# Changing a nanobody one residue at a time against a type VI secretion-associated protein

The starting design was a 118-residue nanobody modelled against a bacterial type VI secretion-associated protein of the BMA_A0400 family. Every structure and binding outcome here was computed, and none was measured.

Target: MHEAPGWYGKLGALGDFASRRLPHAQVQALDHWLASVMSISQSELGGAWLDHYLRAPLWRYAWAPGVVDNQWWFGVLMPSCDSVGRYFPLLLAQPRAQAPQDRLALNHLELWWRHLAEAALATLAERATLDEFEQALAEAPPWPTPASANPPLARSSRNRITGRPCEEQPLGPRTDLADWLGHRAAQALLQQLGGHSLWWPFELGRSTPPIRLLQGLPDGAEFGALLGHAD

Starting design: QVQLQESGGGLVQAGGSLRLSCAASGYTGSFDLMGWYRQAPGKEREFVAAILANRIANYADSVKGRFTISRDNAKNTVYLQMNSLKPEDTAVYYCAAFNIALSGIDYWGQGTQVTVSS

A model of the two together, with the target as the first chain:
Amino acid sequence: MHEAPGWYGKLGALGDFASRRLPHAQVQALDHWLASVMSISQSELGGAWLDHYLRAPLWRYAWAPGVVDNQWWFGVLMPSCDSVGRYFPLLLAQPRAQAPQDRLALNHLELWWRHLAEAALATLAERATLDEFEQALAEAPPWPTPASANPPLARSSRNRITGRPCEEQPLGPRTDLADWLGHRAAQALLQQLGGHSLWWPFELGRSTPPIRLLQGLPDGAEFGALLGHAD
Amino acid sequence: QVQLQESGGGLVQAGGSLRLSCAASGYTGSFDLMGWYRQAPGKEREFVAAILANRIANYADSVKGRFTISRDNAKNTVYLQMNSLKPEDTAVYYCAAFNIALSGIDYWGQGTQVTVSS
Repeated sequence: MHEAPGWYGKLGALGDFASRRLPHAQVQALDHWLASVMSISQSELGGAWLDHYLRAPLWRYAWAPGVVDNQWWFGVLMPSCDSVGRYFPLLLAQPRAQAPQDRLALNHLELWWRHLAEAALATLAERATLDEFEQALAEAPPWPTPASANPPLARSSRNRITGRPCEEQPLGPRTDLADWLGHRAAQALLQQLGGHSLWWPFELGRSTPPIRLLQGLPDGAEFGALLGHAD
Repeated sequence: QVQLQESGGGLVQAGGSLRLSCAASGYTGSFDLMGWYRQAPGKEREFVAAILANRIANYADSVKGRFTISRDNAKNTVYLQMNSLKPEDTAVYYCAAFNIALSGIDYWGQGTQVTVSS
């Protein structure tokens, strides 16, 4: 059994902000961030802002530890509004202690991201309800688990002639050098991602904004770029 | 196969009214967003109004209070009631329908001329 994703922001079915299954302190931080970048992007885009906002892509995100708190955060950001037409994003979120480290787990995570995006979009449909949204979140694909144990960890040894330290890591029976290098590269990358947020859009059949790797959460200009504004 | 067809354009005197309609054919679902854009000679196309499937309407500042957008989801049809028309409203008005779903495609009509004389 996996825990349903949390969320914060505005739904078309509700008249004001709401949140579920997210810690209060983190919701306050996210609210301050989103309010700021909404205000700044509105100022920068002026009369064009609404068209960009309404047509912006949905975004997958992954925030490494150090962005919001000491956990990873995964989810979706959607431009949204409440039942009286006041604009504010809907943020779907799942904190996790660790990020997936292999391609199979990442492929399963893509199913999870797509399910969340579809659930978010459905909140803008005619006669959408909060109960339907909560049910859709409860039906999200399970969080991916590692397929099997990774190859044995490297162990220290010493060169028999020089005494110099070395590192040995045996390959498993179904692991080749490319798999081993891929695993090592992923470990190194995840270690370097501390304090960074990764954003990539859902493809919408037209221009695709670039994948973004940012220090912390987007500032106002970076948020404008997520809406499709060119710098 | 999806086609958007605008109607209701024409010539009107300042202060007058027009109602634009746009029907989508060849689409079996409901669009996430339908809207109206306009382009005056020598200018870029600009946003006028849009309406979500849940009927929340959105307007450019230049038309708020004068224009009203509505939609009939069963007919995949969007309407623009334009009141208190000004010469500055003269443009070709384009209907648009958008799916912001993961595989959505933008659809545009061919446009209808609205001319507001002094």

Numbering is sequential along each chain rather than by an antibody scheme. The binder's CDR2 loop lay against target C81, S83, Y87, L124 and E126, while CDR3 reached target R55, E118, L121, F202 and R206. Binder L33 in CDR1, with framework residues Y37 and F47, covered the target's helical D51 and L54.

## Round 1: G to N at position 104

The predicted outcome of this CDR3 change was essentially no difference in binding. Glycine had only grazed target L204, G205 and R206, whereas asparagine rested against target E203 and hydrogen-bonded to it. Such a bond may gain little over bonding to water. The starting design stayed.

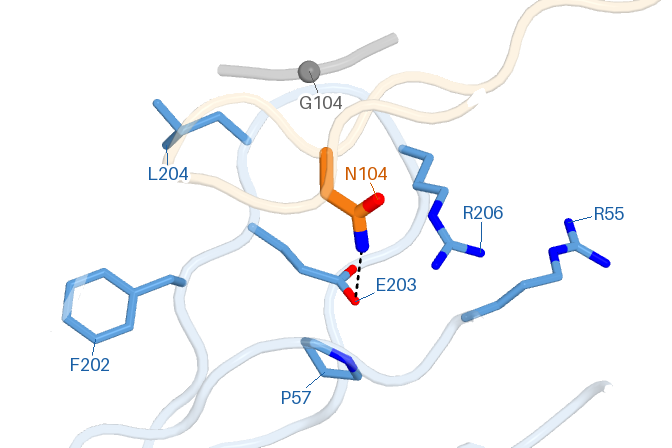
G to N at position 104, with the old residue in gray, the new in orange, and target residues including E203, L204 and R206 in blue. These views use one predicted model apiece and draw its polar contacts as dashes; the text goes by what most predictions agree on, which may be fewer bonds.

## Round 2: N to T at position 54

With threonine at this CDR2 position, predicted affinity fell far below the starting design's. Asparagine had nestled against target L124, their backbones sharing a hydrogen bond, but the variant could not be placed reliably. Threonine has the same backbone groups, so asparagine may have mattered by shaping the loop.

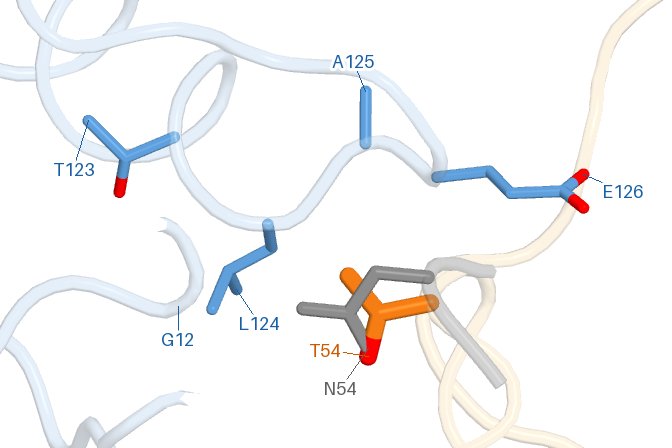
N to T at position 54, beside target T123, L124, A125 and E126.

## Round 3: A to V at position 53

Following this CDR2 change, modelled binding was reduced. Alanine had sat lightly against target L124, A125 and E126. No dependable arrangement emerged with valine, so crowding by its branched side chain is only a possible explanation.

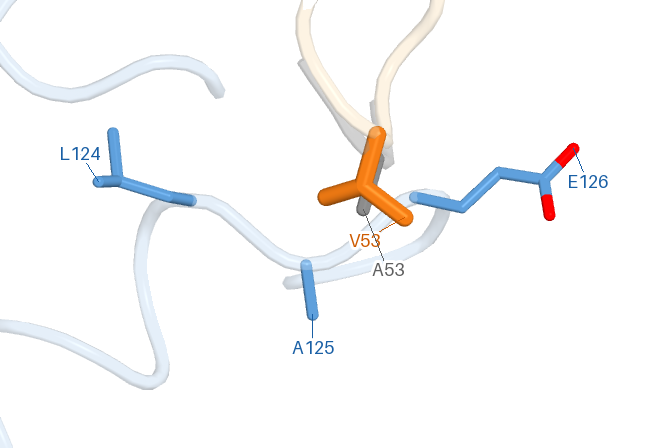
A to V at position 53, with target L124, A125 and E126.

## Round 4: G to L at position 104

Leucine in CDR3 left predicted engagement about level with the starting design. Where glycine had skimmed the target loop, leucine leaned on target E203, but binder D106 lost its salt bridge to target R206. Gain and loss may have cancelled, and glycine was retained.

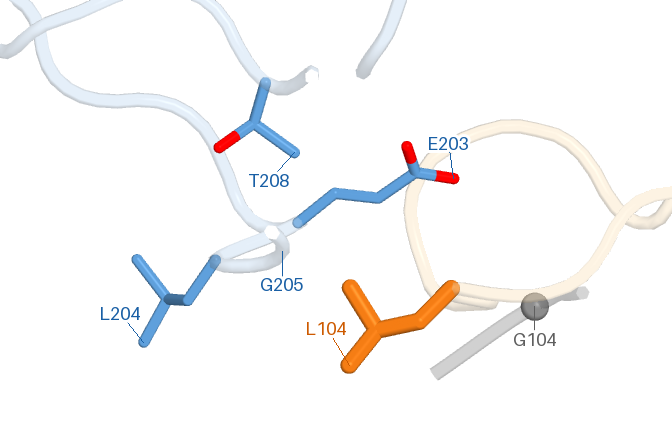
G to L at position 104, with the old binder overlaid on the new pose near target E203, L204 and G205.

## Round 5: N to I at position 54

With isoleucine in CDR2, computed affinity decreased relative to the starting design. Asparagine's hold on target L124 gave way to an uncertain placement. A hydrophobic side chain can suit a neighbouring leucine, but here it apparently could not replace what asparagine supplied.

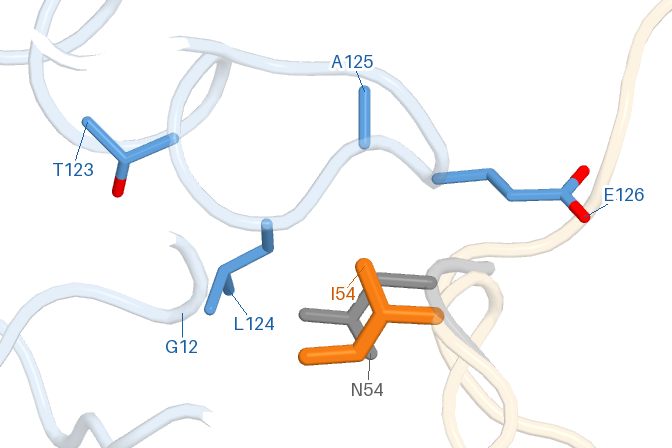
N to I at position 54, near target G12 and T123 through E126.

## Round 6: I to A at position 56

After this CDR2 change, predicted binding was weaker. Isoleucine had covered target C81, on a strand, and S83, in the adjoining loop. The alanine variant had no trustworthy pose, plausibly because a lone methyl group could not span that surface.

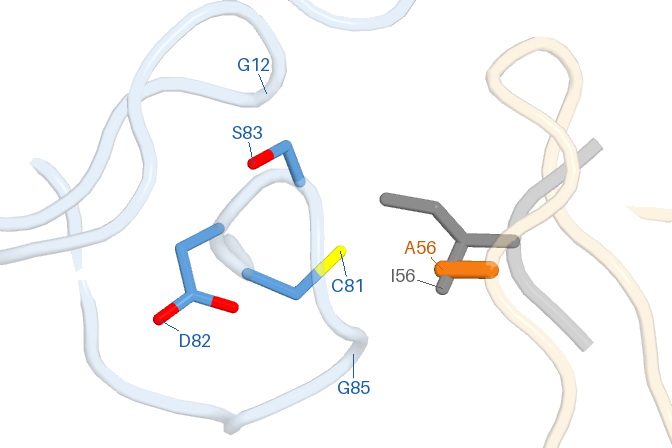
I to A at position 56, with target C81, D82 and S83.

## Round 7: R to E at position 55

The computed outcome of this CDR2 charge reversal was a loss of binding. The binder's arginine had formed a salt bridge with target E126. Glutamate instead brought two negative charges together, probably turning attraction into repulsion.

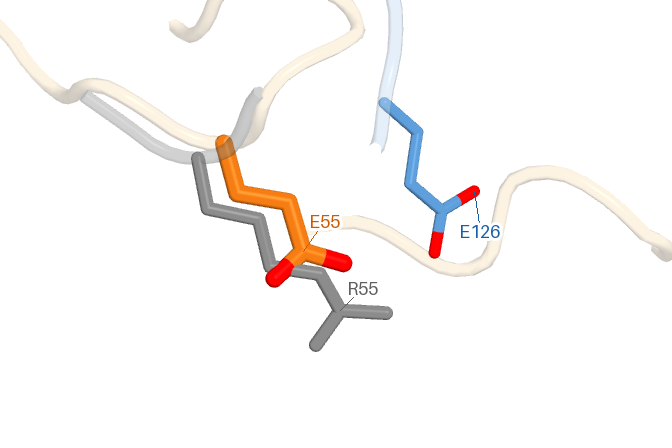
R to E at binder position 55, with target E126.

## Round 8: A to G at position 53

With glycine in CDR2, predicted affinity dropped sharply from the starting design's. Alanine had made only faint contact with target L124 through E126, yet without it the binder's placement became uncertain. Those contacts hardly explain so large a loss, though glycine's flexibility may have loosened the loop.

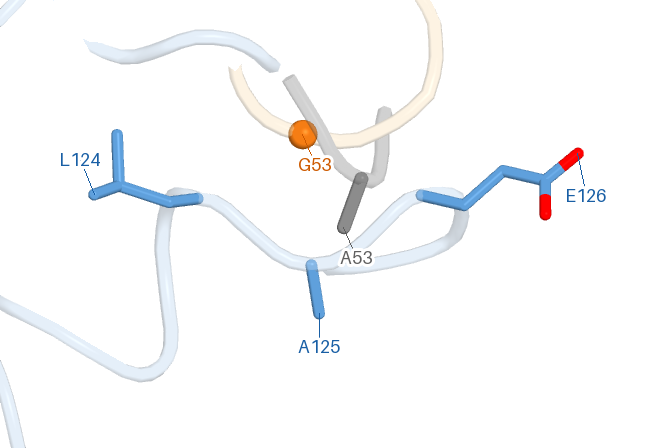
A to G at position 53, alongside target L124, A125 and E126.

## Round 9: N to M at position 54

Following this CDR2 change, modelled binding was greatly reduced. No reliable pose showed whether the contacts with target L124 survived. Small polar, branched hydrophobic and long flexible replacements had now all fared worse, suggesting a specific need for asparagine, which often suits tight turns. The starting design remained the best design so far.

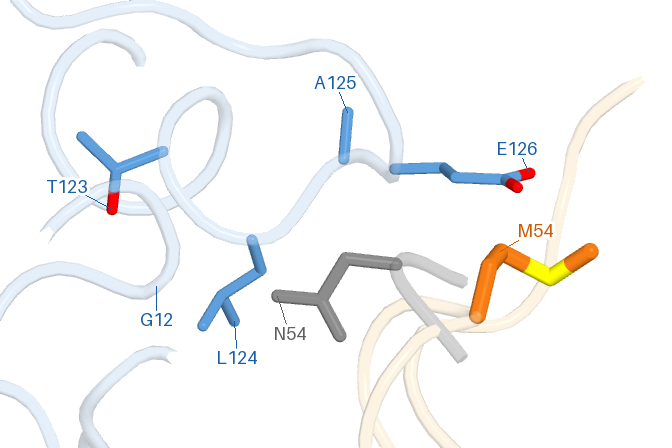
N to M at position 54, next to target T123 through E126.

## Round 10: I to S at position 100

The predicted outcome of this CDR3 change was an improvement in binding. Isoleucine had pressed against target L121, which serine scarcely reached. Further along the loop, however, binder G104 gained a backbone-to-backbone hydrogen bond with target G205. The smaller residue may have let CDR3 settle more favorably. This became the best design so far, and S100 was carried forward.

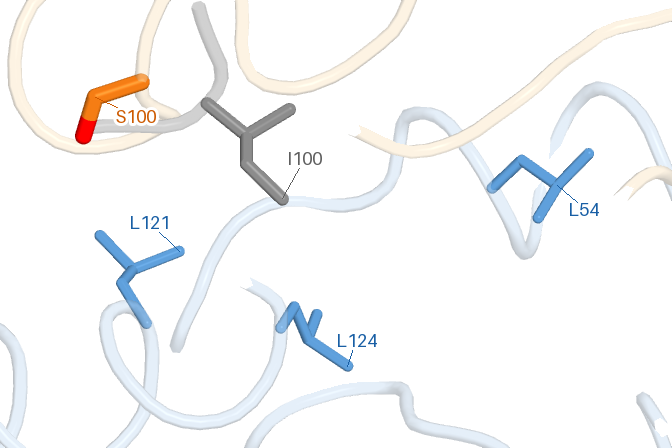
I to S at position 100, with target L54, L121 and L124.

## Round 11: L to F at position 52

With phenylalanine in CDR2, predicted affinity rose above that of the S100 design. Leucine had just brushed target C81, while the aromatic ring packed against target L54, C81 and L124, apparently filling this hydrophobic patch better. Binder A53 also gained contact with target A125, and framework N73 with target E126. F52 joined S100 in the best design so far.

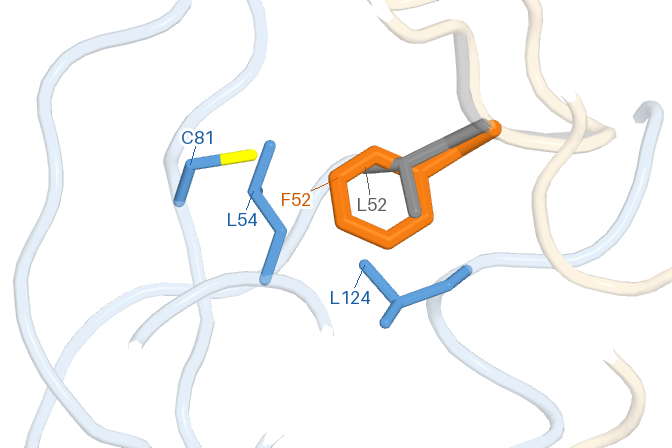
L to F at position 52, among target L54, C81 and L124.

## Round 12: S to A at position 103

After this CDR3 change, computed binding was essentially unaltered. Both serine and alanine merely skirted target E203, L204 and G205, so the hydroxyl group probably contributed little. The change was not kept.

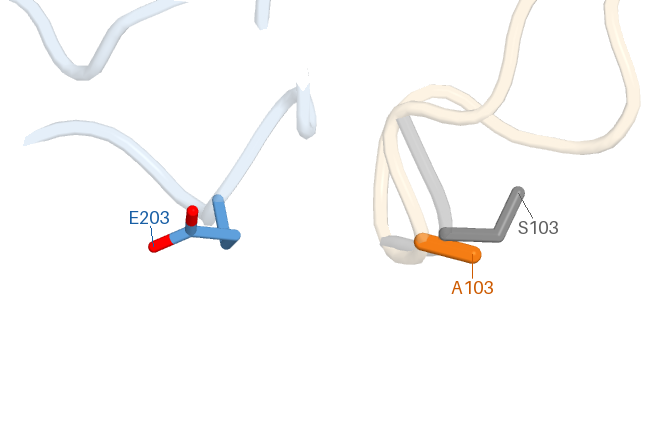
S to A at position 103, near target E203.

## Round 13: L to Y at position 102

The predicted result of tyrosine in CDR3 was weaker engagement than in the best design so far. Leucine had lain against target E118, L121 and F202. Tyrosine kept these contacts and added a hydrogen bond to E118, so the contacts alone do not explain the loss. Its bulk, or the cost of burying polar groups, may have outweighed the bond. Leucine stayed.

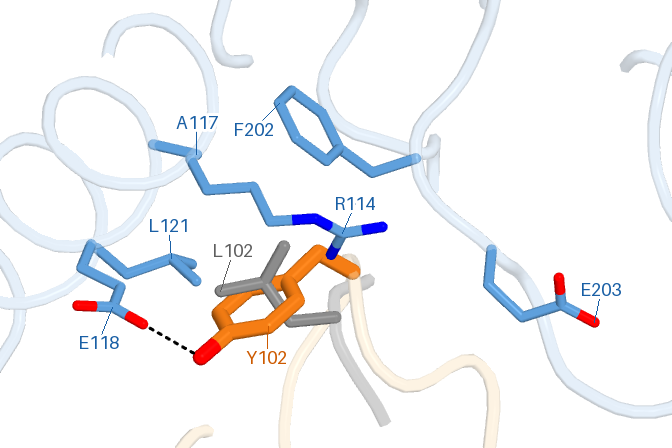
L to Y at position 102, with target residues including E118, L121 and F202.

## Round 14: F to H at position 98

With histidine in CDR3, modelled affinity decreased relative to the best design so far. Phenylalanine had rested on target R55, whereas histidine kept no consistent contact with the target. Phenyl rings pair well with arginine's flat, positively charged end, and the smaller, more polar ring was probably a poorer partner. Phenylalanine was retained.

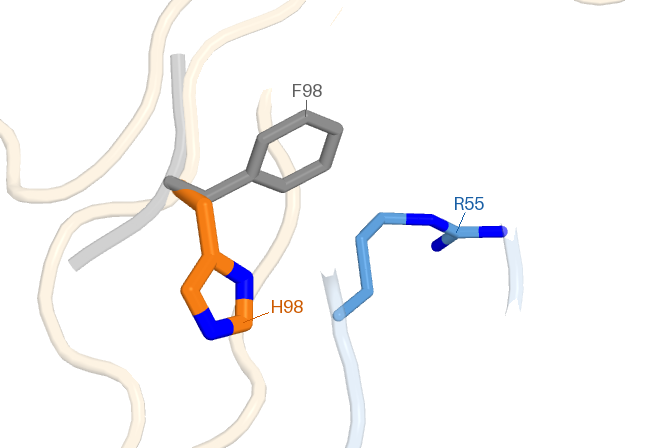
F to H at position 98, beside target R55.

## The final design: L to F at position 52 and I to S at position 100

The overall best design carried these two changes and was predicted to bind far better than the start, with moderate confidence in its modelled interface.

Final design: QVQLQESGGGLVQAGGSLRLSCAASGYTGSFDLMGWYRQAPGKEREFVAAIFANRIANYADSVKGRFTISRDNAKNTVYLQMNSLKPEDTAVYYCAAFNSALSGIDYWGQGTQVTVSS

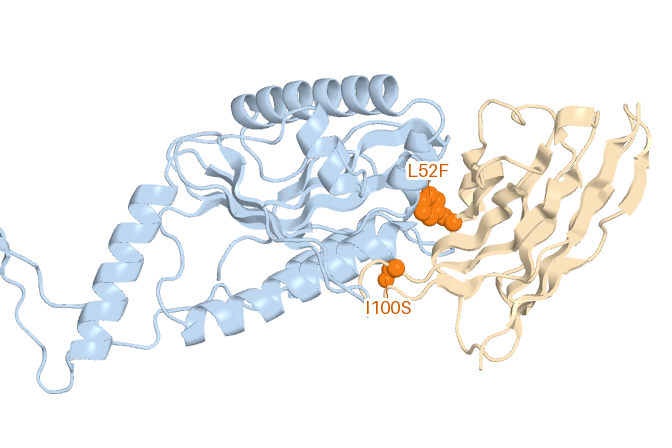
The whole final complex, with the target in pale blue, the binder in pale orange, and binder F52 and S100 as orange spheres.

## What this target wants from a binder

The predictions favor a closely fitted CDR2. That means phenylalanine at binder position 52 against target L54, C81 and L124, then alanine at 53 and asparagine at 54 alongside target L124 and A125. Position 55 favors a positive side chain facing target E126, and 56 a substantial hydrophobic one over target C81 and S83.

In CDR3, they favor phenylalanine at 98 against target R55, serine over isoleucine at 100, and leucine at 102 against target E118, L121 and F202. Positions 103 and 104 tolerated the changes tried, although 104 was varied only before S100 was introduced, and its backbone bonded to target L204 in the final model.

Other contacts went untested but look worth preserving. Binder L33, Y37 and F47 covered the target helix around D51 and L54, binder N58 hydrogen-bonded to target Y87, and binder D106 formed salt bridges with target R55 and R206.

On the binder, the predictions argue against replacing N54, enlarging or shrinking A53, putting a negative charge at 55, trimming 56 to alanine, or using histidine at 98 or tyrosine at 102.